# Redesigning a nanobody against ribosomal protein L14

The surface this nanobody covers on bacterial 50S ribosomal protein L14 is made of strands and loops, where greasy side chains sit among polar and charged ones.

Target sequence: MRKGLLKCKVGKGMFKGEKIVAFDVVGGKVNSTIVNEKDVEGTFLKVKICKTRRNGNEILVRIPGEPFSSRKIWIPKSRVWVPA

Starting nanobody: QVQLVESGGGSVQAGGSLRLSCAASGSTSSILNMGWFRQAPGKEREGVAALAVDSNETYYANSVKGRFTVSLDNAKNTVYLQMNSLKPEDTALYYCAALVLETLSSGEKLGFKYWGQGTQVTVSA

The predicted pose of the binder on its target:
Amino acid sequence: MRKGLLKCKVGKGMFKGEKIVAFDVVGGKVNSTIVNEKDVEGTFLKVKICKTRRNGNEILVRIPGEPFSSRKIWIPKSRVWVPA
Amino acid sequence: QVQLVESGGGSVQAGGSLRLSCAASGSTSSILNMGWFRQAPGKEREGVAALAVDSNETYYANSVKGRFTVSLDNAKNTVYLQMNSLKPEDTALYYCAALVLETLSSGEKLGFKYWGQGTQVTVSA
């Protein structure tokens, strides 16, 4: 599965070794989640790229989280960077 | 502006239960996350539990996993902390806090911006 970097705002998490992040999602909304600090690089959240919508402007990503409830969410393509 | 009011604190013997409530009012549509923090005398404030509003994902400190449950009543803009199997080390002033994000524009730091005044929980041996 292809790796991606999701542009986000980063804040102190509630727990040691964690960060809270906020990011744009499709539909003009903002979501937040608490992640391990290892999953954050600067102002980017490490994500897995699942697929691109047919319009080419939206990318389905899997954000870090609980194993059985790994959340997949549609993100505007402009917010996702794909490393070389 | 968001106002947070905690209630439900009190004194209980070890092994007992309490349910804390945090009612939010004001501009509540901008709340991304509701969190519970606690501070015991002489210690730093620590996170206890949190709930992400849009996903209903919950997060817990290791010290409370399996004993505490956070939940949300969207209709009442109220978050609850059900505290079971209480121990003397759970004694603290418990705070509700709201993480809001008015914009993703540059410059603003992401953090828990609004806080209640706290509700005391005392657990005796």

Numbering runs sequentially along each chain, without an antibody scheme. All structures and binding outcomes here are computed, and none is measured. Each step tries one swap on the running best.

## L104I

Problem: The binder's Leu104, in CDR3, rests against target Lys9. Judge the L104I variant: does predicted binding drop?

Solution: No, it climbs, and L104I joins the running best. Ile104 lies against target Ala22, Phe23 and Asp24, while binder Ser106 gains a backbone hydrogen bond with Lys9. Isoleucine's earlier branch may seat the loop better.

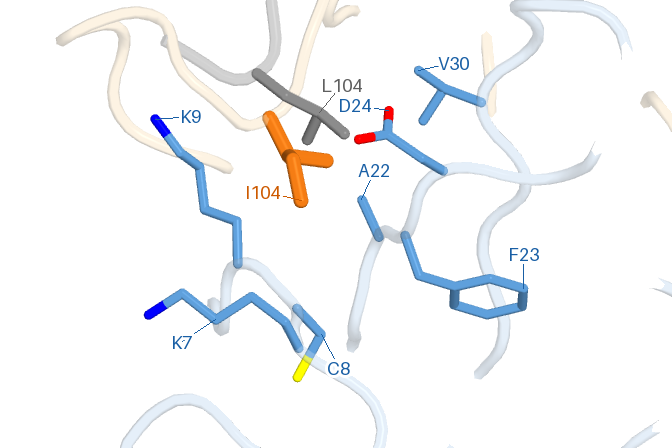
L104I near target Lys9, Ala22, Phe23 and Asp24, with the old side chain gray, the new one orange and target residues blue. Here and below, any dashes link polar atoms that lie close in one sampled model; the discussion ignores those that don't recur across predictions.

## L110S

Problem: The binder's Leu110, in CDR3, nestles against target Lys9, Val10, Gly11, Ile20, Val21 and Ala22. Does L110S strengthen predicted binding?

Solution: No, it gets much weaker, and leucine stays. No reliable binding pose emerges. Small, polar serine probably leaves this largely nonpolar patch unfilled.

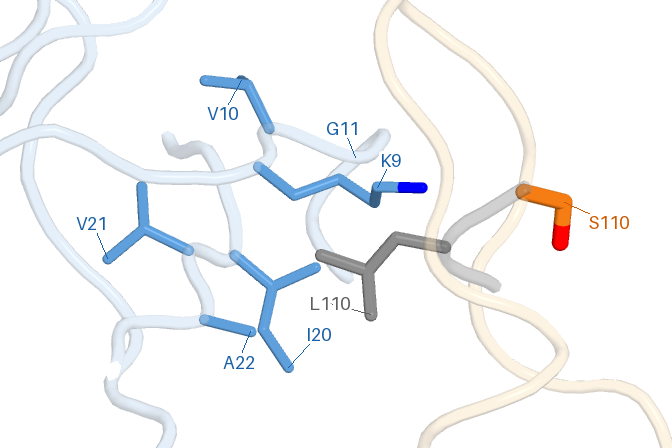
L110S overlaid on the earlier pose, near target Lys9, Val10, Ile20 and Ala22.

## E57D

Problem: In CDR2, binder Glu57 hydrogen-bonds to target Thr33 and lies along Arg71, forming a salt bridge. Is predicted binding preserved, improved or reduced following E57D?

Solution: Preserved, so the running best is unchanged. The shorter Asp57 keeps only the salt bridge, and another appears between binder Lys65 and target Glu66. Retaining the negative charge may be enough.

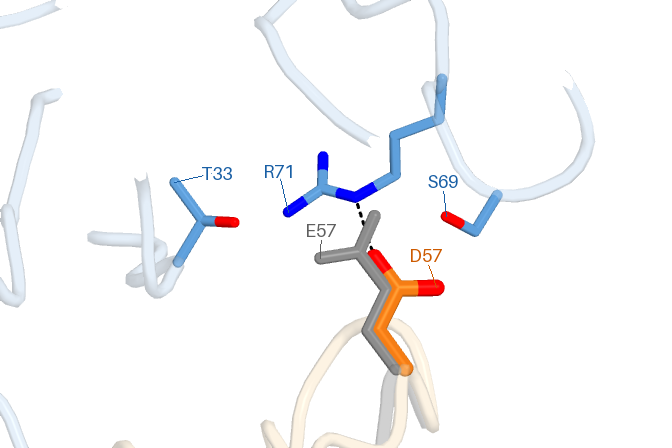
E57D near target Thr33, Ser69 and Arg71.

## L32D

Problem: In CDR1, binder Leu32 touches target Val30 and Ser32, with a backbone hydrogen bond to the latter. What happens to predicted binding with L32D?

Solution: It deteriorates sharply, and the swap is dropped. The complex has no dependable pose. Burying a charge against valine is probably costly.

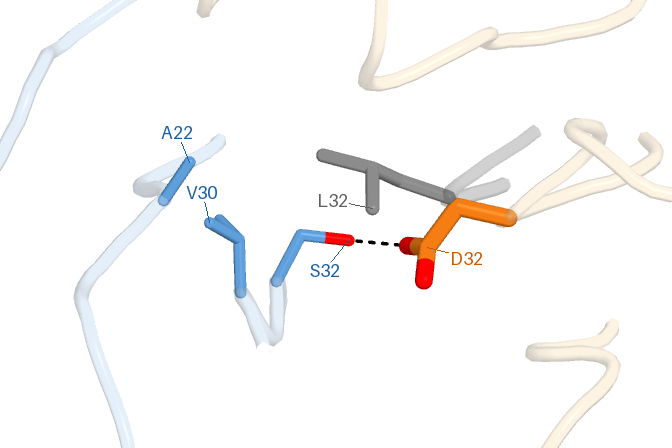
L32D near target Ala22, Val30 and Ser32.

## F112I

Problem: The binder's Phe112, in CDR3, leans on target Met14. True or false: the F112I variant is predicted to bind less tightly than the running best.

Solution: True, far less tightly, so phenylalanine stays. No convincing pose is found. Methionine packs well against aromatic rings, and isoleucine, though greasy, may lack the reach and flat face.

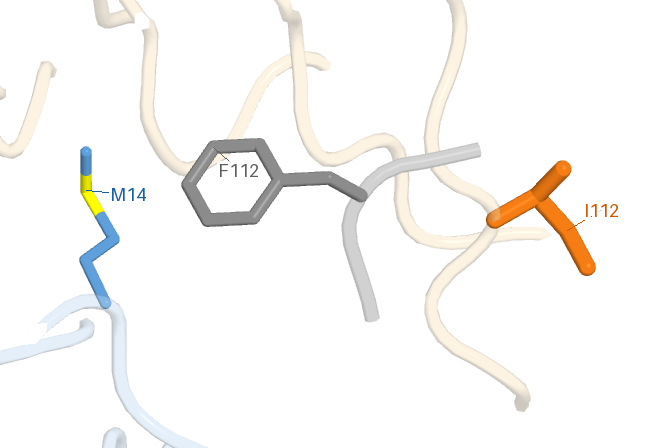
F112I overlaid on the earlier pose, near target Met14.

## L32A

Problem: Back to binder Leu32, which sits against target Val30 and Ser32. Might L32A make this a weaker binder in the prediction?

Solution: Yes, much weaker, and it is set aside. The pose is again uncertain. Alanine adds no charge, which suggests that leucine's nonpolar bulk itself matters.

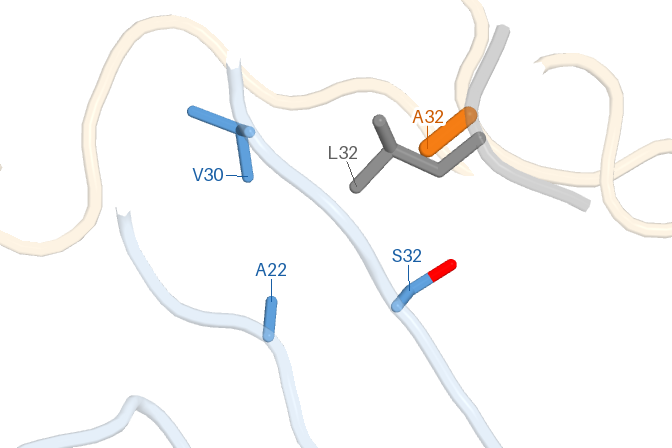
L32A near target Ala22, Val30 and Ser32.

## L32W

Problem: The same binder leucine, beside target Val30 and Ser32, now becomes tryptophan. Judge L32W: does predicted binding drop?

Solution: Yes, steeply, so Leu32 remains. No trustworthy pose results. With aspartate, alanine and tryptophan all faring poorly, the site seems to need a nonpolar side chain of about leucine's size.

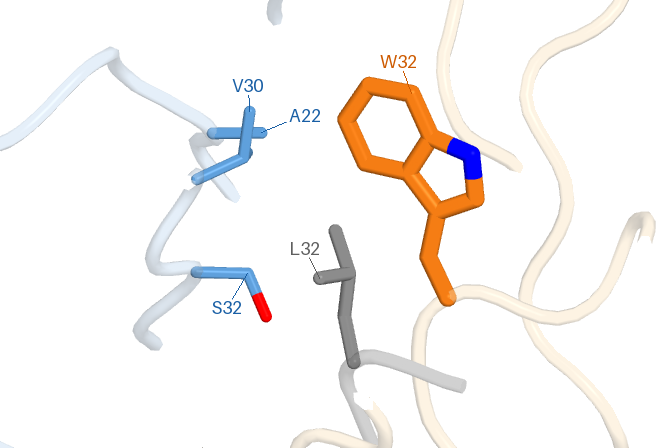
L32W near target Ala22, Val30 and Ser32.

## L110K

Problem: Binder Leu110 covers the target segments Lys9 to Gly11 and Ile20 to Ala22. Does L110K strengthen predicted binding?

Solution: No, it gets far weaker, and the swap is discarded. The variant has no well-defined pose. Lysine probably brings an unwelcome charge into a greasy site, close to the target's own Lys9.

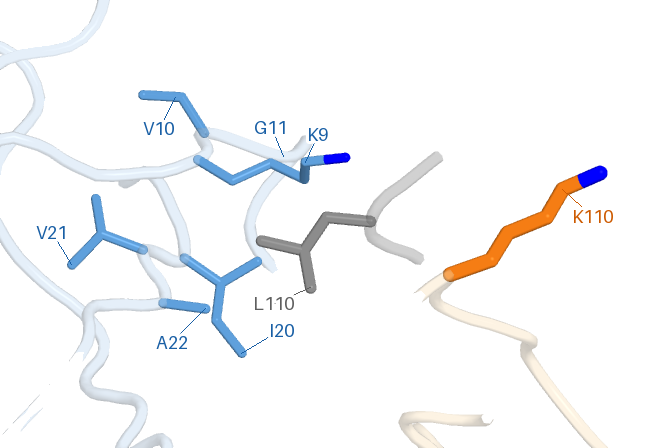
L110K overlaid on the earlier pose, near target Lys9, Val10, Ile20 and Ala22.

## L110F

Problem: Binder Leu110, on that same patch around target Val10 and Ile20, now becomes phenylalanine. Is predicted binding preserved, improved or reduced following L110F?

Solution: Greatly reduced, so leucine is kept. Phe110 touches the same target residues, but binder Ile104 leaves Ala22 and Phe23, and binder Ser55 leaves Arg71. The larger ring may push the rest of the interface out of position.

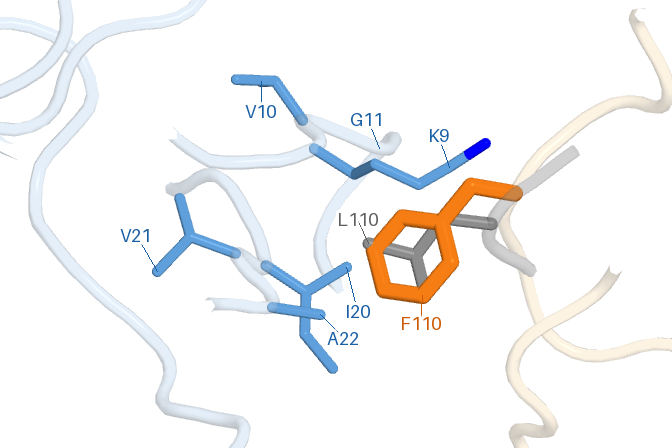
L110F near target Lys9, Val10, Ile20 and Ala22.

## Y59N

Problem: In CDR2, binder Tyr59 presses on target Phe15 and Ile34 and hydrogen-bonds to Thr33. What happens to predicted binding with Y59N?

Solution: It deteriorates, and tyrosine stays. Asn59 still meets Phe15 and Ile34, but the hydrogen bond is gone, and binder Ser55 and Glu57 stop packing against Arg71. Tyrosine's length probably lets it serve greasy and polar neighbors at once.

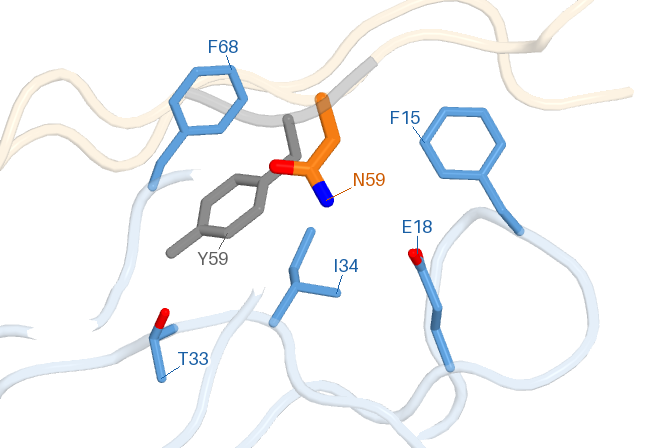
Y59N near target Phe15, Thr33 and Ile34.

## E57N

Problem: Binder Glu57 pairs with target Arg71 and hydrogen-bonds to Thr33. True or false: the E57N variant is predicted to bind less tightly than the running best.

Solution: True, so the swap is left behind. Asn57 only grazes Arg71, and binder Leu32 loses its backbone hydrogen bond to target Ser32. Since similarly sized aspartate is tolerated, the missing charge is the likely cause.

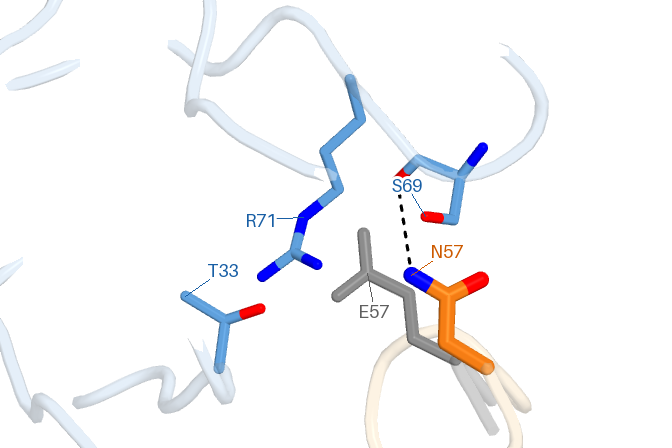
E57N near target Thr33, Ser69 and Arg71.

## S105D

Problem: Binder Ser105, in CDR3, makes no lasting contact with the target. Might S105D make this a weaker binder in the prediction?

Solution: Not weaker; stronger, in fact, and S105D joins the running best. Asp105 forms a salt bridge with target Arg79, which binder Ile104 now touches too. That attraction apparently outweighs any repulsion from nearby target Asp24.

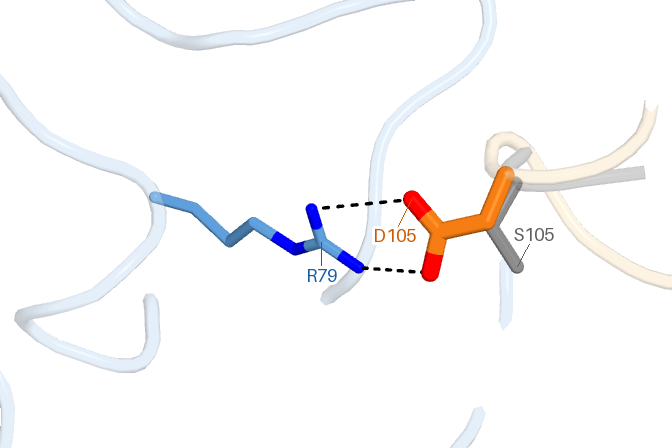
S105D near target Arg79.

## G107D

Problem: Binder Gly107, in CDR3, only brushes target Lys9. Judge G107D: does predicted binding drop?

Solution: No, it holds steady, and the running best keeps glycine. Asp107 also just skims Lys9. An opposite charge nearby seems to add little unless a salt bridge actually forms.

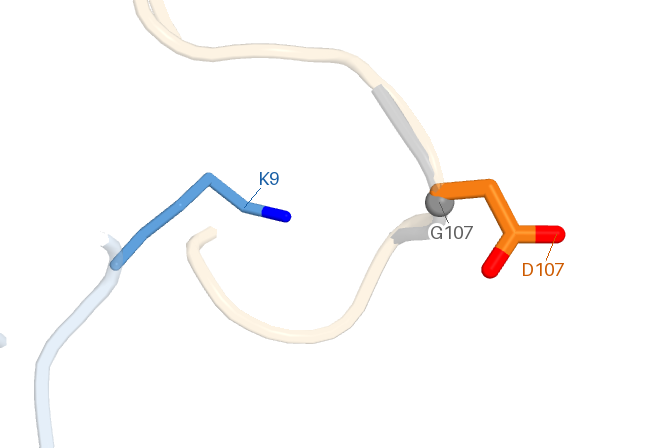
G107D near target Lys9.

## L110Y

Problem: Binder Leu110 lies across target Lys9 to Gly11 and Ile20 to Ala22. Does L110Y strengthen predicted binding?

Solution: No, it gets much weaker, and leucine stays. Tyr110 leaves the patch and only grazes target Lys12, Gly13 and Met14. CDR3 rearranges: binder Leu101 finds Lys9 and Val30, while Ile104 trades Lys7 and Phe23 for Ile20. As with phenylalanine, the ring is probably too bulky.

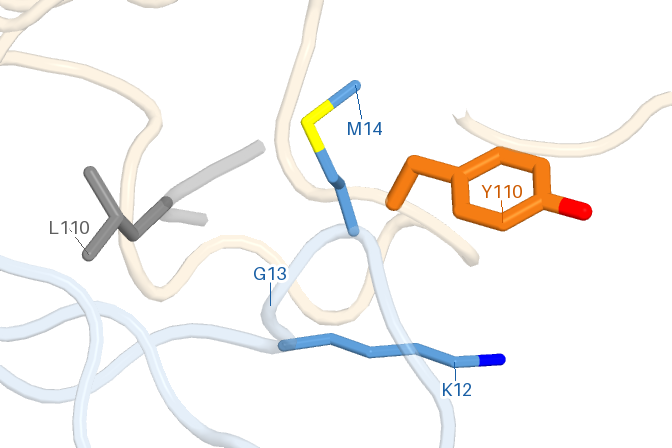
L110Y near target Lys12, Gly13 and Met14, with the old binder overlaid on the new pose.

## A52S

Problem: Binder Ala52, in CDR2, makes faint contact with target Ser32. Is predicted binding preserved, improved or reduced following A52S?

Solution: Preserved, and the swap is not carried forward. The new hydroxyl hydrogen-bonds to the backbone of target Ser32, but this may merely replace a bond to water.

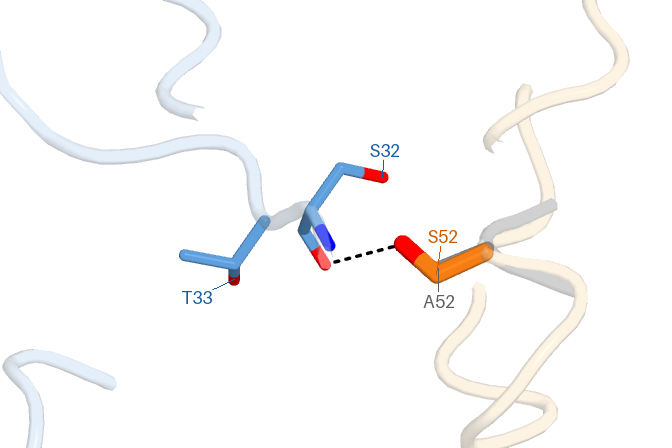
A52S near target Ser32 and Thr33.

## D54N

Problem: In the running best, binder Asp54 of CDR2 lightly touches target Asn31. What happens to predicted binding with D54N?

Solution: It stays about level, so aspartate remains. Asn54 hydrogen-bonds to the backbone of target Val30, while binder Ser55 slips off Arg71. The gain and loss may cancel.

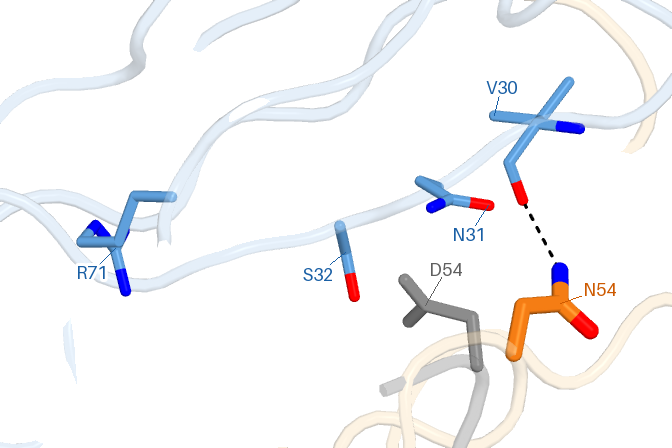
D54N near target Val30, Asn31, Ser32 and Arg71.

## D105Y

Problem: Binder Asp105 pairs with target Arg79 and sits close to Asp24. True or false: the D105Y variant is predicted to bind less tightly than the running best.

Solution: True, far less tightly, and aspartate is retained. Tyr105 makes only glancing contact with target Val30, and binder Ile104 loses Lys7 and Arg79. Losing the salt bridge while adding a bulky ring probably unseats this part of the loop.

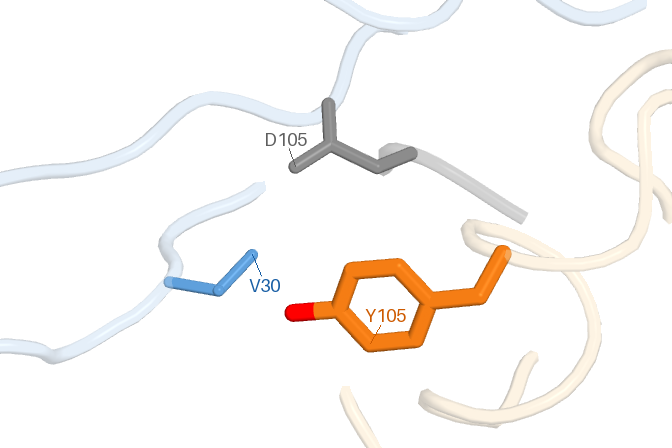
D105Y near target Val30, with the old binder overlaid on the new pose.

## A50R

Problem: Binder Ala50, in CDR2, sits against target Met14. Might A50R make this a weaker binder in the prediction?

Solution: Yes, far weaker, so alanine stays. Arg50 reaches target Met14, Ile20 and Ile34, and binder Asn33 gains a hydrogen bond to Ser32. However, binder Leu32 loses its backbone bond to Ser32, and Ser55 leaves Arg71. Wedging a long, charged side chain among greasy ones probably costs more than the new contacts repay.

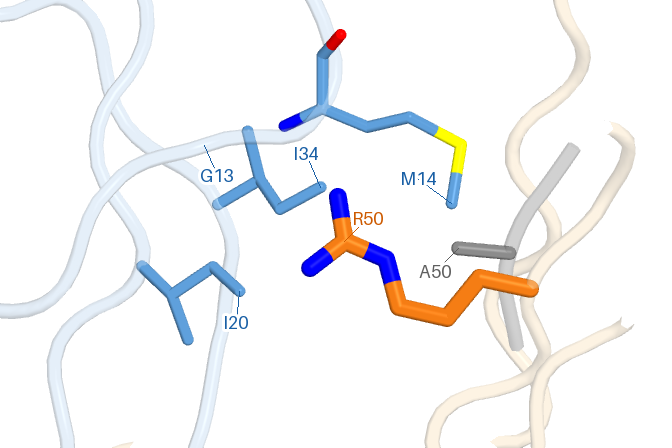
A50R near target Met14, Ile20 and Ile34.

## N33M

Problem: Binder Asn33, in CDR1, rests on target Ile20. Judge N33M: does predicted binding drop?

Solution: No, it climbs, and N33M joins the running best. Met33 lies along target Ser32, Thr33 and Ile34. A flexible, nonpolar side chain probably fits this strand better than a short amide does.

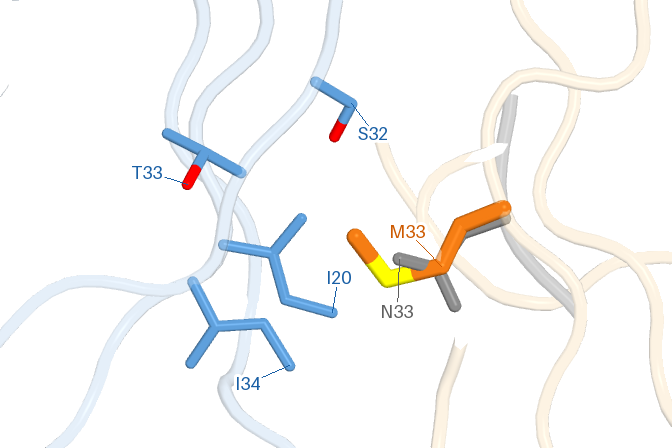
N33M near target Ile20, Ser32, Thr33 and Ile34.

## What this target wants

The best design overall carries L104I, S105D and N33M. It has a confidently modelled interface and is predicted to bind far better than the starting nanobody.

Final sequence: QVQLVESGGGSVQAGGSLRLSCAASGSTSSILMMGWFRQAPGKEREGVAALAVDSNETYYANSVKGRFTVSLDNAKNTVYLQMNSLKPEDTALYYCAALVLETIDSGEKLGFKYWGQGTQVTVSA

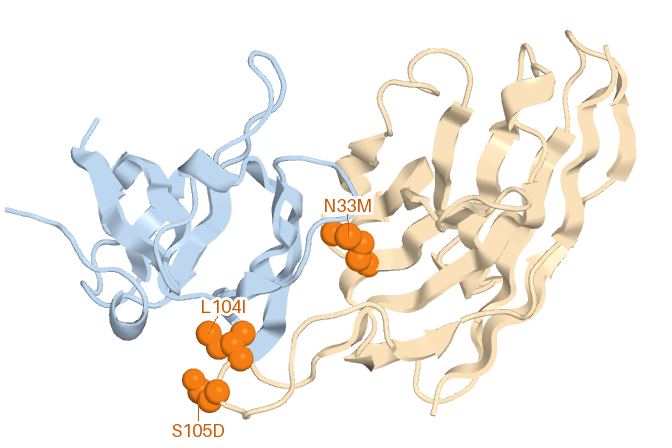
The final complex, with the target pale blue, the binder pale orange and the side chains changed from the start shown as orange spheres.

The predictions favor closely fitted nonpolar side chains at the heart of the interface. Binder Leu110 covers the patch around target Val10 and Ile20, and Leu32 meets Val30 and Ser32; every replacement tried at either position, smaller, larger or charged, fares much worse. Target Met14 is best served by aromatic Phe112 and small Ala50. Binder Tyr59 spans Phe15, Thr33 and Ile34, Met33 follows the strand from Ser32 to Ile34, and Ile104 sits on Ala22 to Asp24.

They also favor acids that pair with target arginines: aspartate at binder position 105 for Arg79, and glutamate or aspartate at 57 for Arg71. The polar swaps tried at binder positions 52, 54 and 107 make little predicted difference.

What they disfavor is charge on the greasy patches, bulky rings at binder positions 32, 105 and 110, removing the rings at 59 or 112, and giving up either arginine's acidic partner.